Designing a minibinder against a Myxococcia nucleotidyltransferase domain

The site on this polymerase beta nucleotidyltransferase domain-containing protein from Myxococcia poses a mixed chemical problem. Its helices present nonpolar side chains among charged ones, while the adjoining loops and strand carry aspartates that are costly to strip of water. A binder, here a helical protein of 94 residues, has to accommodate both surfaces. All structures and binding outcomes below are computed, and none has been measured.

Target sequence: MDLEPARDRILREVSAVAVIYLFGSAARDDLHASSDVDLAFLADRPLDPVARFALQERIAGDLHRDVDLVDLRTASTVMRVQVIVGGQILFERDPAERALFEASALGAYARLNEARRDILEDVRRSGRVHG

Starting binder: DDDDDADEIIERIEELIEMLLLSDDEDQEAKAVRLNKIIELLEVLEALKSSDEDGEKGKLIKRYIKRKLRRMRRRHEDDKFEEVYRLMMKLIEQ

Predicted starting complex, target first:
């Protein structure tokens, strides 16, 4: 599948784009004719939700497929990691800037997992049976 | 009056989202991704309510949101998200 129309439209319509990713099944080479194309972008400021949805639908028209477009500026920690770990880079303004974003997102995810682990460990201590 | 009903529906959806976020489910990562998609759609609906993008453009966007929700509903068949989908659909019809 040619993703250049999608990349080019994002670059044209969104100001100050730092990175564009392809992720999900398309990035894993798992495309079916009915599969969504999962795209994500990072820009200096978040895109208005209606504008993001409208852009998403214009890209769907370009590709003749359903599209999910994620704004990484407002996405959850888990969503950012899903994009970073499973994605391919379609555009990057500056490789160092992308590396910094990715390191920050992975760091935040590690802290989230530490918080979850602490909670689970407290449960285990209170409910644990020792031999 | 319709706005009052819509506000009540939004509050209920937000309550359900919060309960799902806090539940100790087996697949926290898949849940978080799915909830992020639902939250994004809700934000679009809220933005339509508060903006000048009513009329034909707003109707078109709502139609596309309905389509997205139906696809998500079919893919997962998960009873704990069913009430969220039902309320989101009800909100669109407001």
């Amino acid at each position: 599948m040619d993703l250049e129309p999608a990349r080019d439209r994002i670059l044209r319509e969104v100001s100050a784009v730092a990175v564009i990713y392809l992720f999900g099944s398309a990035a894993r080479d798992d495309l079916h004719a009915s599969s969504d194309v999962d795209l994500a972008f990072l820009a200096d400021r978040p895109l208005d939700p209606v504008a993001r949805f409208a852009l998403q639908e214009r890209i769907a028209g370009d590709l003749h497929r359903d599209v999910d477009l994620v704004d990484l500026r407002t996405a959850s920690t888990v969503m950012r990691v899903q994009v970073i770990v499973g994605g391919q880079i379609l555009f990057e303004r500056d490789p160092a800037e992308r590396a910094l974003f990715e390191a920050s997102a992975l760091g935040a995810y590690a802290r989230l997992n530490e918080a979850r682990r602490d909670i689970l460990e407290d449960v285990r201590r209170s409910g644990r049976v020792h031999g | 009056d319709d706005d009052d009903d819509a506000d009540e529906i939004i509050e209920r959806i937000e309550e359900l989202i919060e309960m799902l976020l806090l539940s100790d489910d087996e697949d926290q990562e898949a849940k978080a991704v799915r909830l992020n998609k639902i939250i994004e759609l809700l934000e679009v609906l809220e933005a339509l309510k508060s903006s000048d993008e009513d009329g034909e453009k707003g109707k078109l966007i709502k139609r596309y949101i309905k389509r997205k929700l139906r696809r998500m509903r079919r893919r997962h068949e998960d009873d704990k998200f069913e009430e969220v989908y039902r309320l989101m659909m009800k909100l669109i019809e407001q």

In the starting model, the binder's second helix runs past target Tyr109, Met79 and Phe53. Its third helix also meets Phe53 and extends toward target Asp36, Asp66 and Asp68. Substitutions are always in the binder, and each step is compared with the working design, the best so far.

Step 1. Tyr64 to Gly, in the third helix, is expected to enhance affinity. The tyrosine lies against target Phe53 and Glu57, whereas glycine only grazes Phe53. Binder Arg67 now forms a salt bridge with Glu57 and binder Lys68 reaches Phe53, although binder Glu43 leaves target Pro49. Removing the ring may give these neighbors room to settle. The substitution enters the working design.

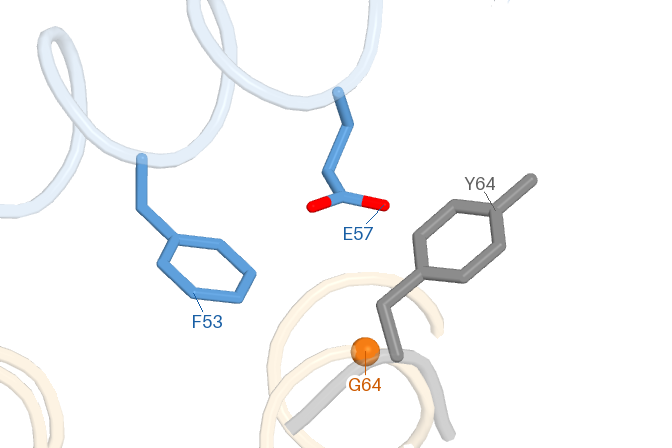
Tyr64 to Gly beside target Phe53 and Glu57, with the old side chain gray, the new one orange and target residues blue. Each close-up shows one of several predicted models, with close polar atoms joined by dashes; the text counts only contacts that most of the models share.

Step 2. Asn36 to Ile, Glu40 to Gln and Gly64 to Trp together score far below the working design. In the second helix, Ile36 still touches target Met79 but loses the hydrogen bond to target Ser76, while Gln40 gains one to the backbone of target Leu69. Trp64 covers target Phe53 and Glu57, the binder shifts, and its Arg67 separates from Glu57. Renewed crowding at position 64 would fit step 1, but the three effects cannot be separated.

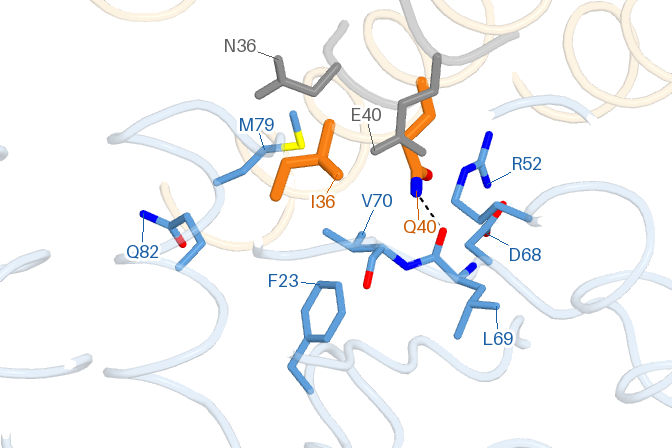
Glu40 to Gln and Asn36 to Ile, with target residues including Arg52, Leu69, Val70 and Met79.

Step 3. Leu22 to Arg leaves predicted affinity about the same. Neither side chain makes a lasting target contact from this first-helix position. A salt bridge appears elsewhere, between binder Arg67 and target Asp66, without evident benefit, and Leu22 stays.

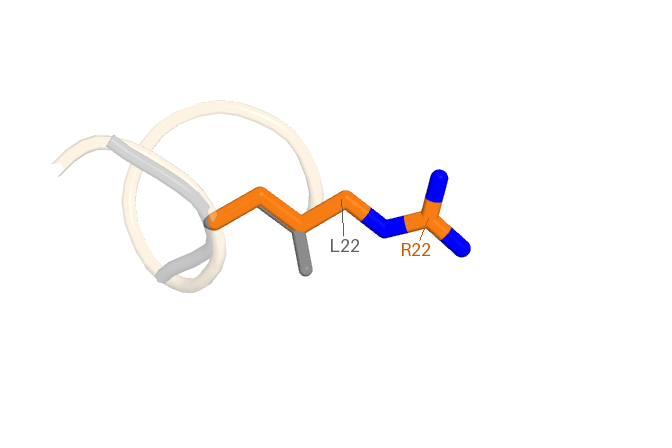
Leu22 to Arg, with the old binder laid onto the new pose and no target residue near enough to draw.

Step 4. With Glu29 to Ala and Lys37 to Arg, both in the second helix, the binder scores level with the working design. Alanine gives up the hydrogen bond to target Tyr109. Arginine keeps the salt bridge to target Asp68, though not the one to Asp38. The retained positive charge may suffice, or opposing effects may cancel. Neither substitution is kept.

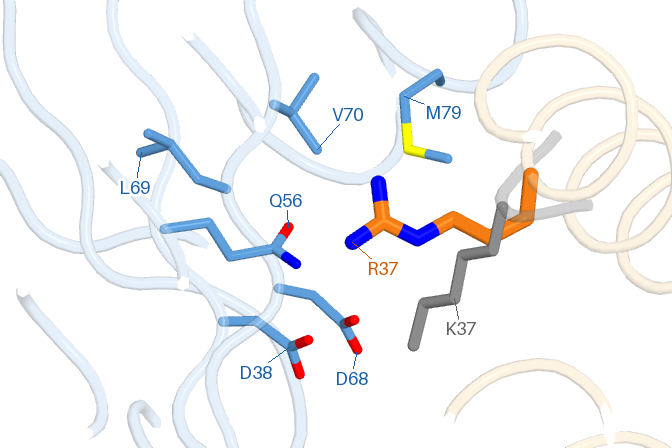
Lys37 to Arg, with target residues including Asp38 and Asp68.

Step 5. Lys37 to His, Leu48 to Val and Lys68 to Leu are expected to reduce affinity sharply. The model no longer places the binder reliably, so the new contacts are unknown. Previously, Lys37 pairs with target Asp38 and Asp68, Lys68 pairs with target Asp66 and Asp68, and Leu48 rests on target Val50. Withdrawing positive charge from the acidic patch is a plausible cause, although the shorter residue at 48 may contribute.

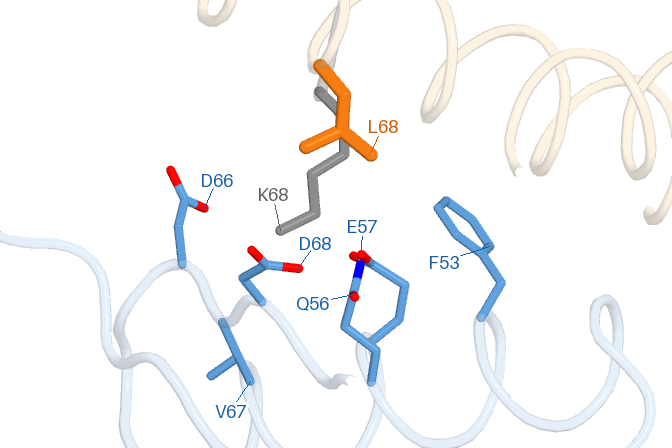
Lys68 to Leu, with target residues including Phe53, Asp66, Val67 and Asp68.

Step 6. Lys68 to Arg scores below the working design. Lysine lays its chain against target Phe53, pairs with Asp66 and Asp68, and donates a hydrogen bond to the backbone of Val67. Of these partners arginine retains only Asp68, and binder Val33 also loses target Met79. Charge alone therefore seems insufficient, perhaps because lysine's compact tip fits where the broad guanidinium group does not.

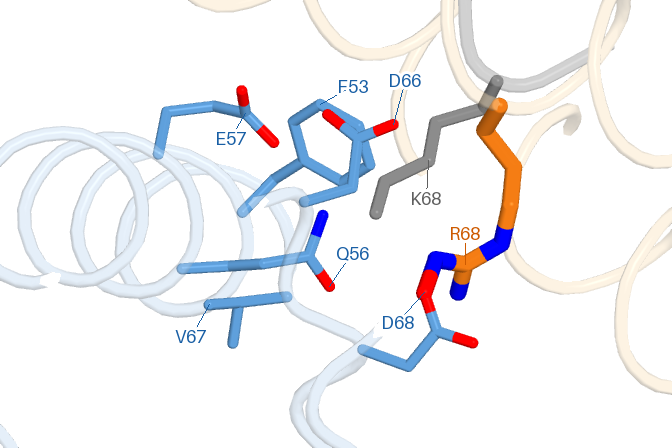
Lys68 to Arg, with target residues including Phe53, Asp66, Val67 and Asp68.

Step 7. Arg71 to His, in the third helix, is expected to reduce affinity. Arginine forms salt bridges with target Asp36 and Asp66 and hydrogen-bonds to the backbone of Ser34. The shorter, largely neutral histidine offers only hydrogen bonds to the aspartates. The binder shifts, separating its Arg75 from target Asp36 and its Val33 from target Met79. These acidic loops appear to favor both reach and charge.

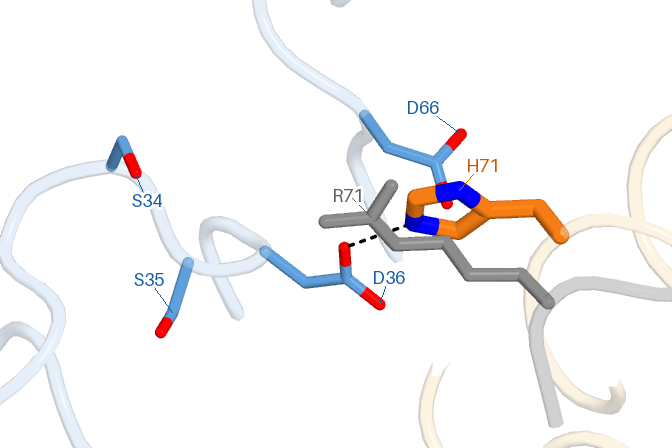
Arg71 to His beside target Ser34, Asp36 and Asp66.

Step 8. Leu41 to Phe makes no appreciable difference to predicted affinity. Both residues pack against target Phe53 from the second helix, suggesting that an aliphatic chain serves as well as a ring. Leucine is retained.

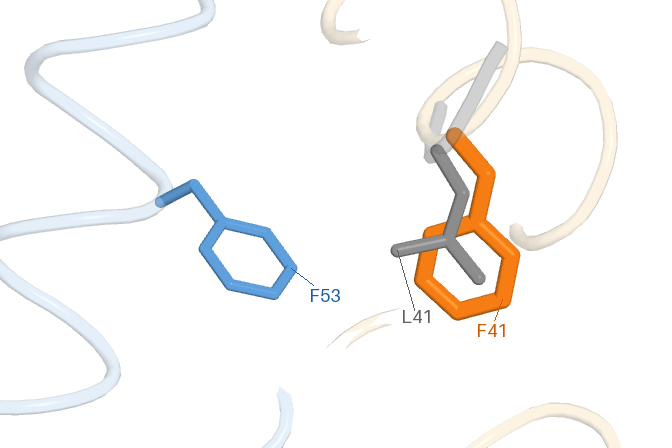
Leu41 to Phe beside target Phe53.

Step 9. Leu21 to Ala combined with Arg75 to Lys scores above the working design, and both are carried forward. Position 21, in the first helix, has no persistent target contact before or after. Lys75 does not hold the salt bridge that arginine makes with target Asp36 in the preceding model. The contacts do not explain the gain, and neither substitution can be credited alone.

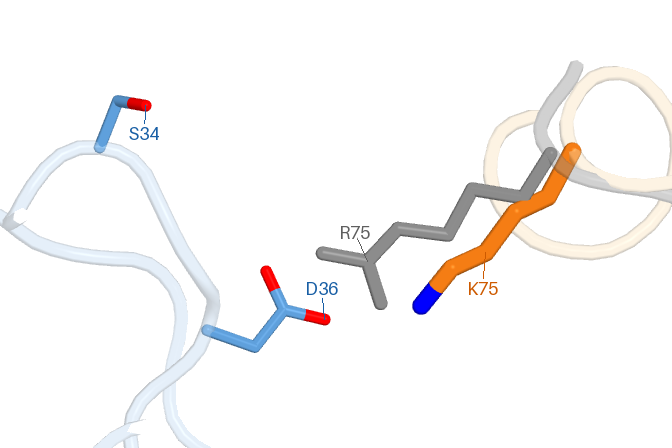
Arg75 to Lys near target Ser34 and Asp36.

Step 10. Leu41 to Asp is expected to reduce affinity greatly. Leucine's packing against target Phe53 gives way to a complex with no dependable arrangement. Since phenylalanine is tolerated here, the likely problem is the loss of nonpolar surface and the cost of burying a carboxylate against an aromatic ring.

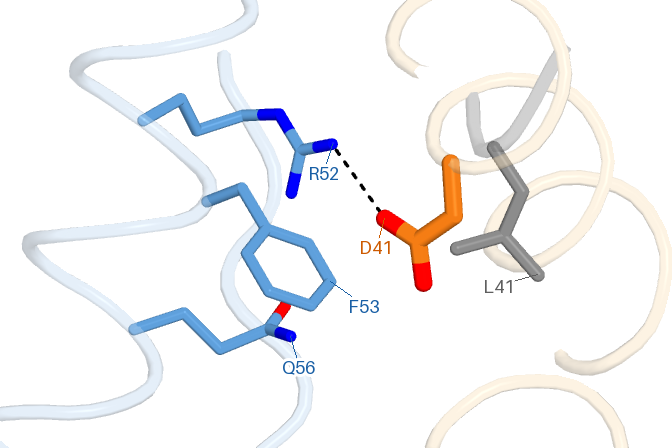
Leu41 to Asp near target Arg52, Phe53 and Gln56.

Step 11. Glu11 to Ala, Glu40 to Ala and Ile65 to Leu together score about even with the working design. Position 11 is away from the interface, Ala40 loses most of the contact with target Arg52, and Leu65 stays on target Phe53. Binder Asn36 gains a hydrogen bond to the backbone of target Ser76, and binder Ile61 reaches target Val50. Gains and losses may offset each other, and the set is not adopted.

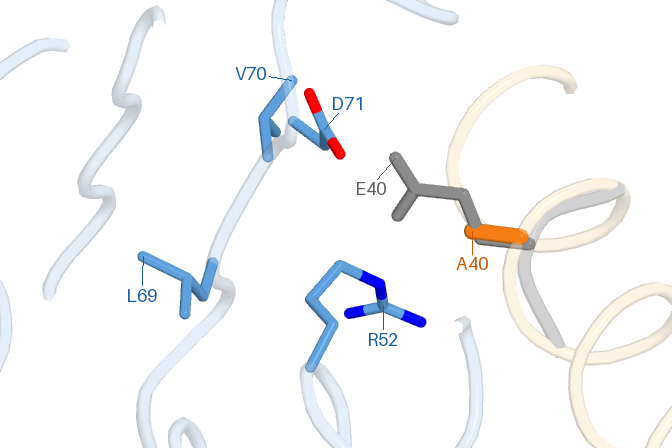
Glu40 to Ala, with target residues including Arg52, Leu69 and Val70.

Step 12. For Asp24 to Glu with Ala47 to Phe, predicted affinity falls. Asp24, in a binder loop, pairs with target Arg116, whereas the longer glutamate merely brushes target Leu120. Phe47 spreads over target Asp48, Pro49 and Val50, where alanine scarcely reaches Val50. Either the lost salt bridge or the added bulk could be responsible.

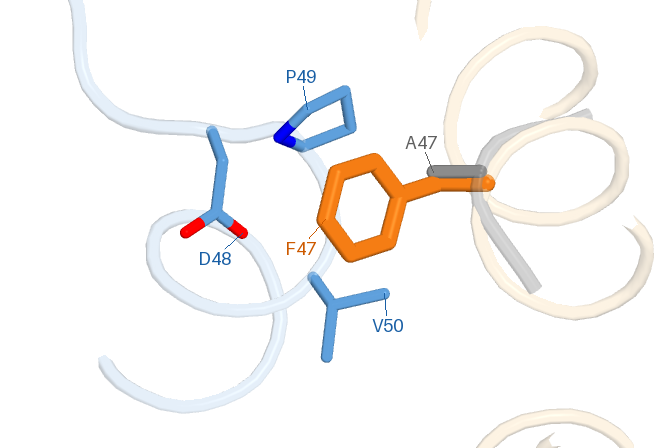
Ala47 to Phe beside target Asp48, Pro49 and Val50.

Step 13. Ile65 to Leu, now on its own, scores below the working design. Both isomers contact target Phe53 from the third helix, and binder Ile61 again gains target Val50, so the contacts give no clear reason. Isoleucine's shape may fit better, with the accompanying substitutions masking that preference in step 11.

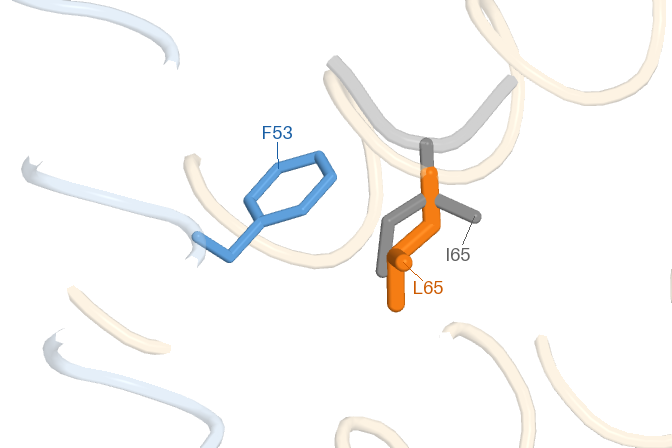
Ile65 to Leu beside target Phe53.

Step 14. Gln28 to Met, Glu29 to Lys and Arg71 to His are jointly expected to reduce affinity. Met28 loses a marginal contact with target Arg116, and Lys29 loses the hydrogen bond to target Tyr109. His71 stays near target Asp36 and Asp66 without forming salt bridges. Binder Ala32 and Val33 also release target Val78, Met79 and Gln82. Histidine is already unfavorable in step 7, so the effect of the other substitutions is uncertain.

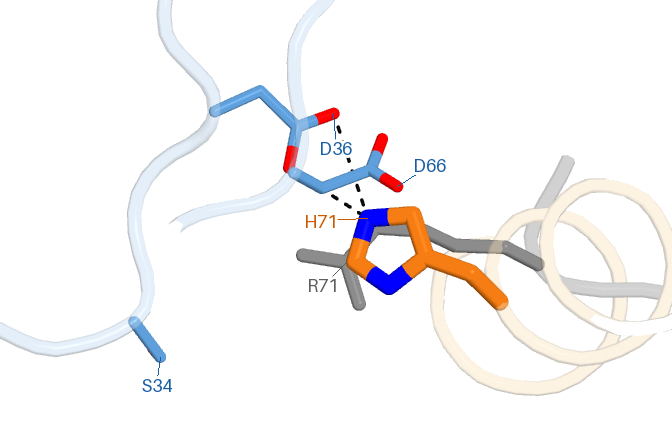
Arg71 to His near target Ser34, Asp36 and Asp66.

Step 15. Leu22 to Met with Glu43 to Phe scores below the working design. Position 22 remains clear of the target. In the second helix, Glu43 touches target Pro49 in the working model, but phenylalanine finds no stable partner. An exposed ring in place of a soluble, helix-friendly residue may be the cost, though it is not tested alone.

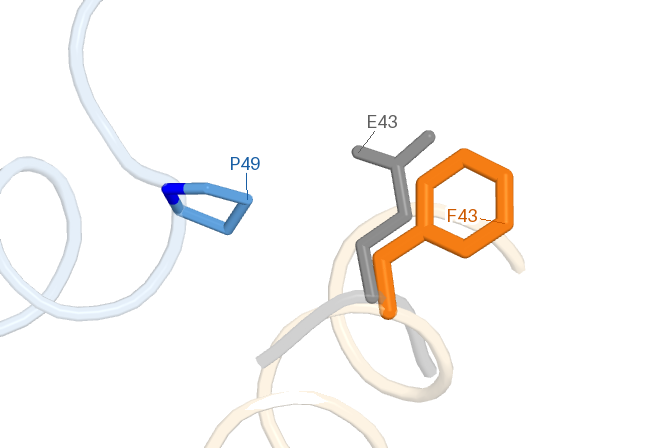
Glu43 to Phe near target Pro49.

Step 16. Ala6 to Ile, Asn36 to Asp and Asp54 to Ser are expected to enhance affinity, and all three are kept. Positions 6 and 54, in the first helix and a loop, stay out of contact. Binder Asp36 hydrogen-bonds to target Ser76, replacing the asparagine's packing on target Met79. Binder Glu29 also packs against target Tyr109 and gains a salt bridge to Arg116. These polar contacts could explain the improvement, but the credit belongs to the set.

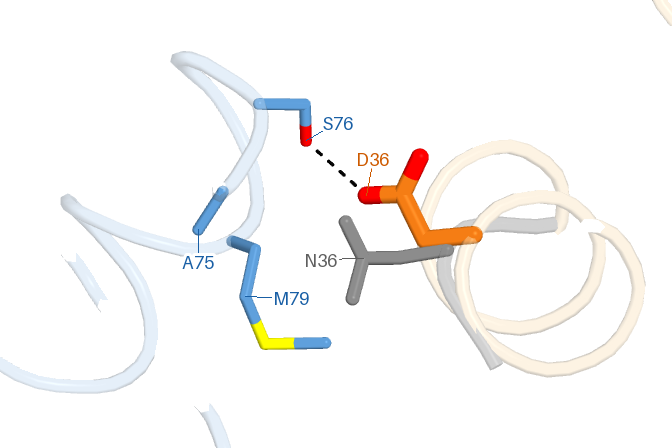
Asn36 to Asp beside target Ala75, Ser76 and Met79.

The design from step 16 is the best overall and scores far above the start, with a confidently predicted interface. It carries Ile6, Ala21, Asp36, Ser54, Gly64 and Lys75, and in this model Lys75 does pair with target Asp36.

Final binder: DDDDDIDEIIERIEELIEMLALSDDEDQEAKAVRLDKIIELLEVLEALKSSDESGEKGKLIKRGIKRKLRRMRRKHEDDKFEEVYRLMMKLIEQ

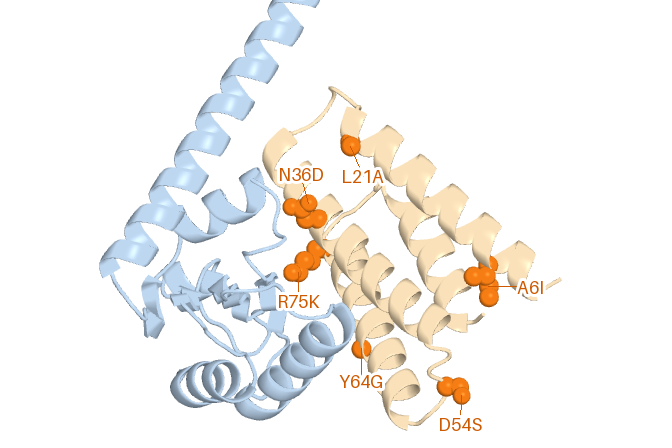
The final complex, with the target pale blue, the binder pale orange and side chains that differ from the start as orange spheres.

The predictions favor a nonpolar cluster around target Phe53 and neighboring Pro49 and Val50, supplied by binder Leu41, Val44, Leu48, Ile61 and Ile65. Position 41 accepts leucine or phenylalanine, position 65 prefers isoleucine to leucine, and position 64 does best as glycine among the residues tried. Target Asp36, Asp66 and Asp68 call for positive side chains of suitable shape: lysine at binder position 68, arginine at 71, and lysine or apparently arginine at 37.

Farther along, binder Ala32 and Val33 cover target Val78, Met79 and Gln82. Binder Glu29, Asp36, Glu40 and Arg67 complement target Arg116, Ser76, Arg52 and Glu57, respectively, though their individual value is unresolved. The predictions argue against a carboxylate at binder position 41, bulk at 64 and loss of positive charge facing the aspartates. Added rings at 43 and 47 appear only in lower-scoring combinations, and even a conservative substitution can lower predicted affinity.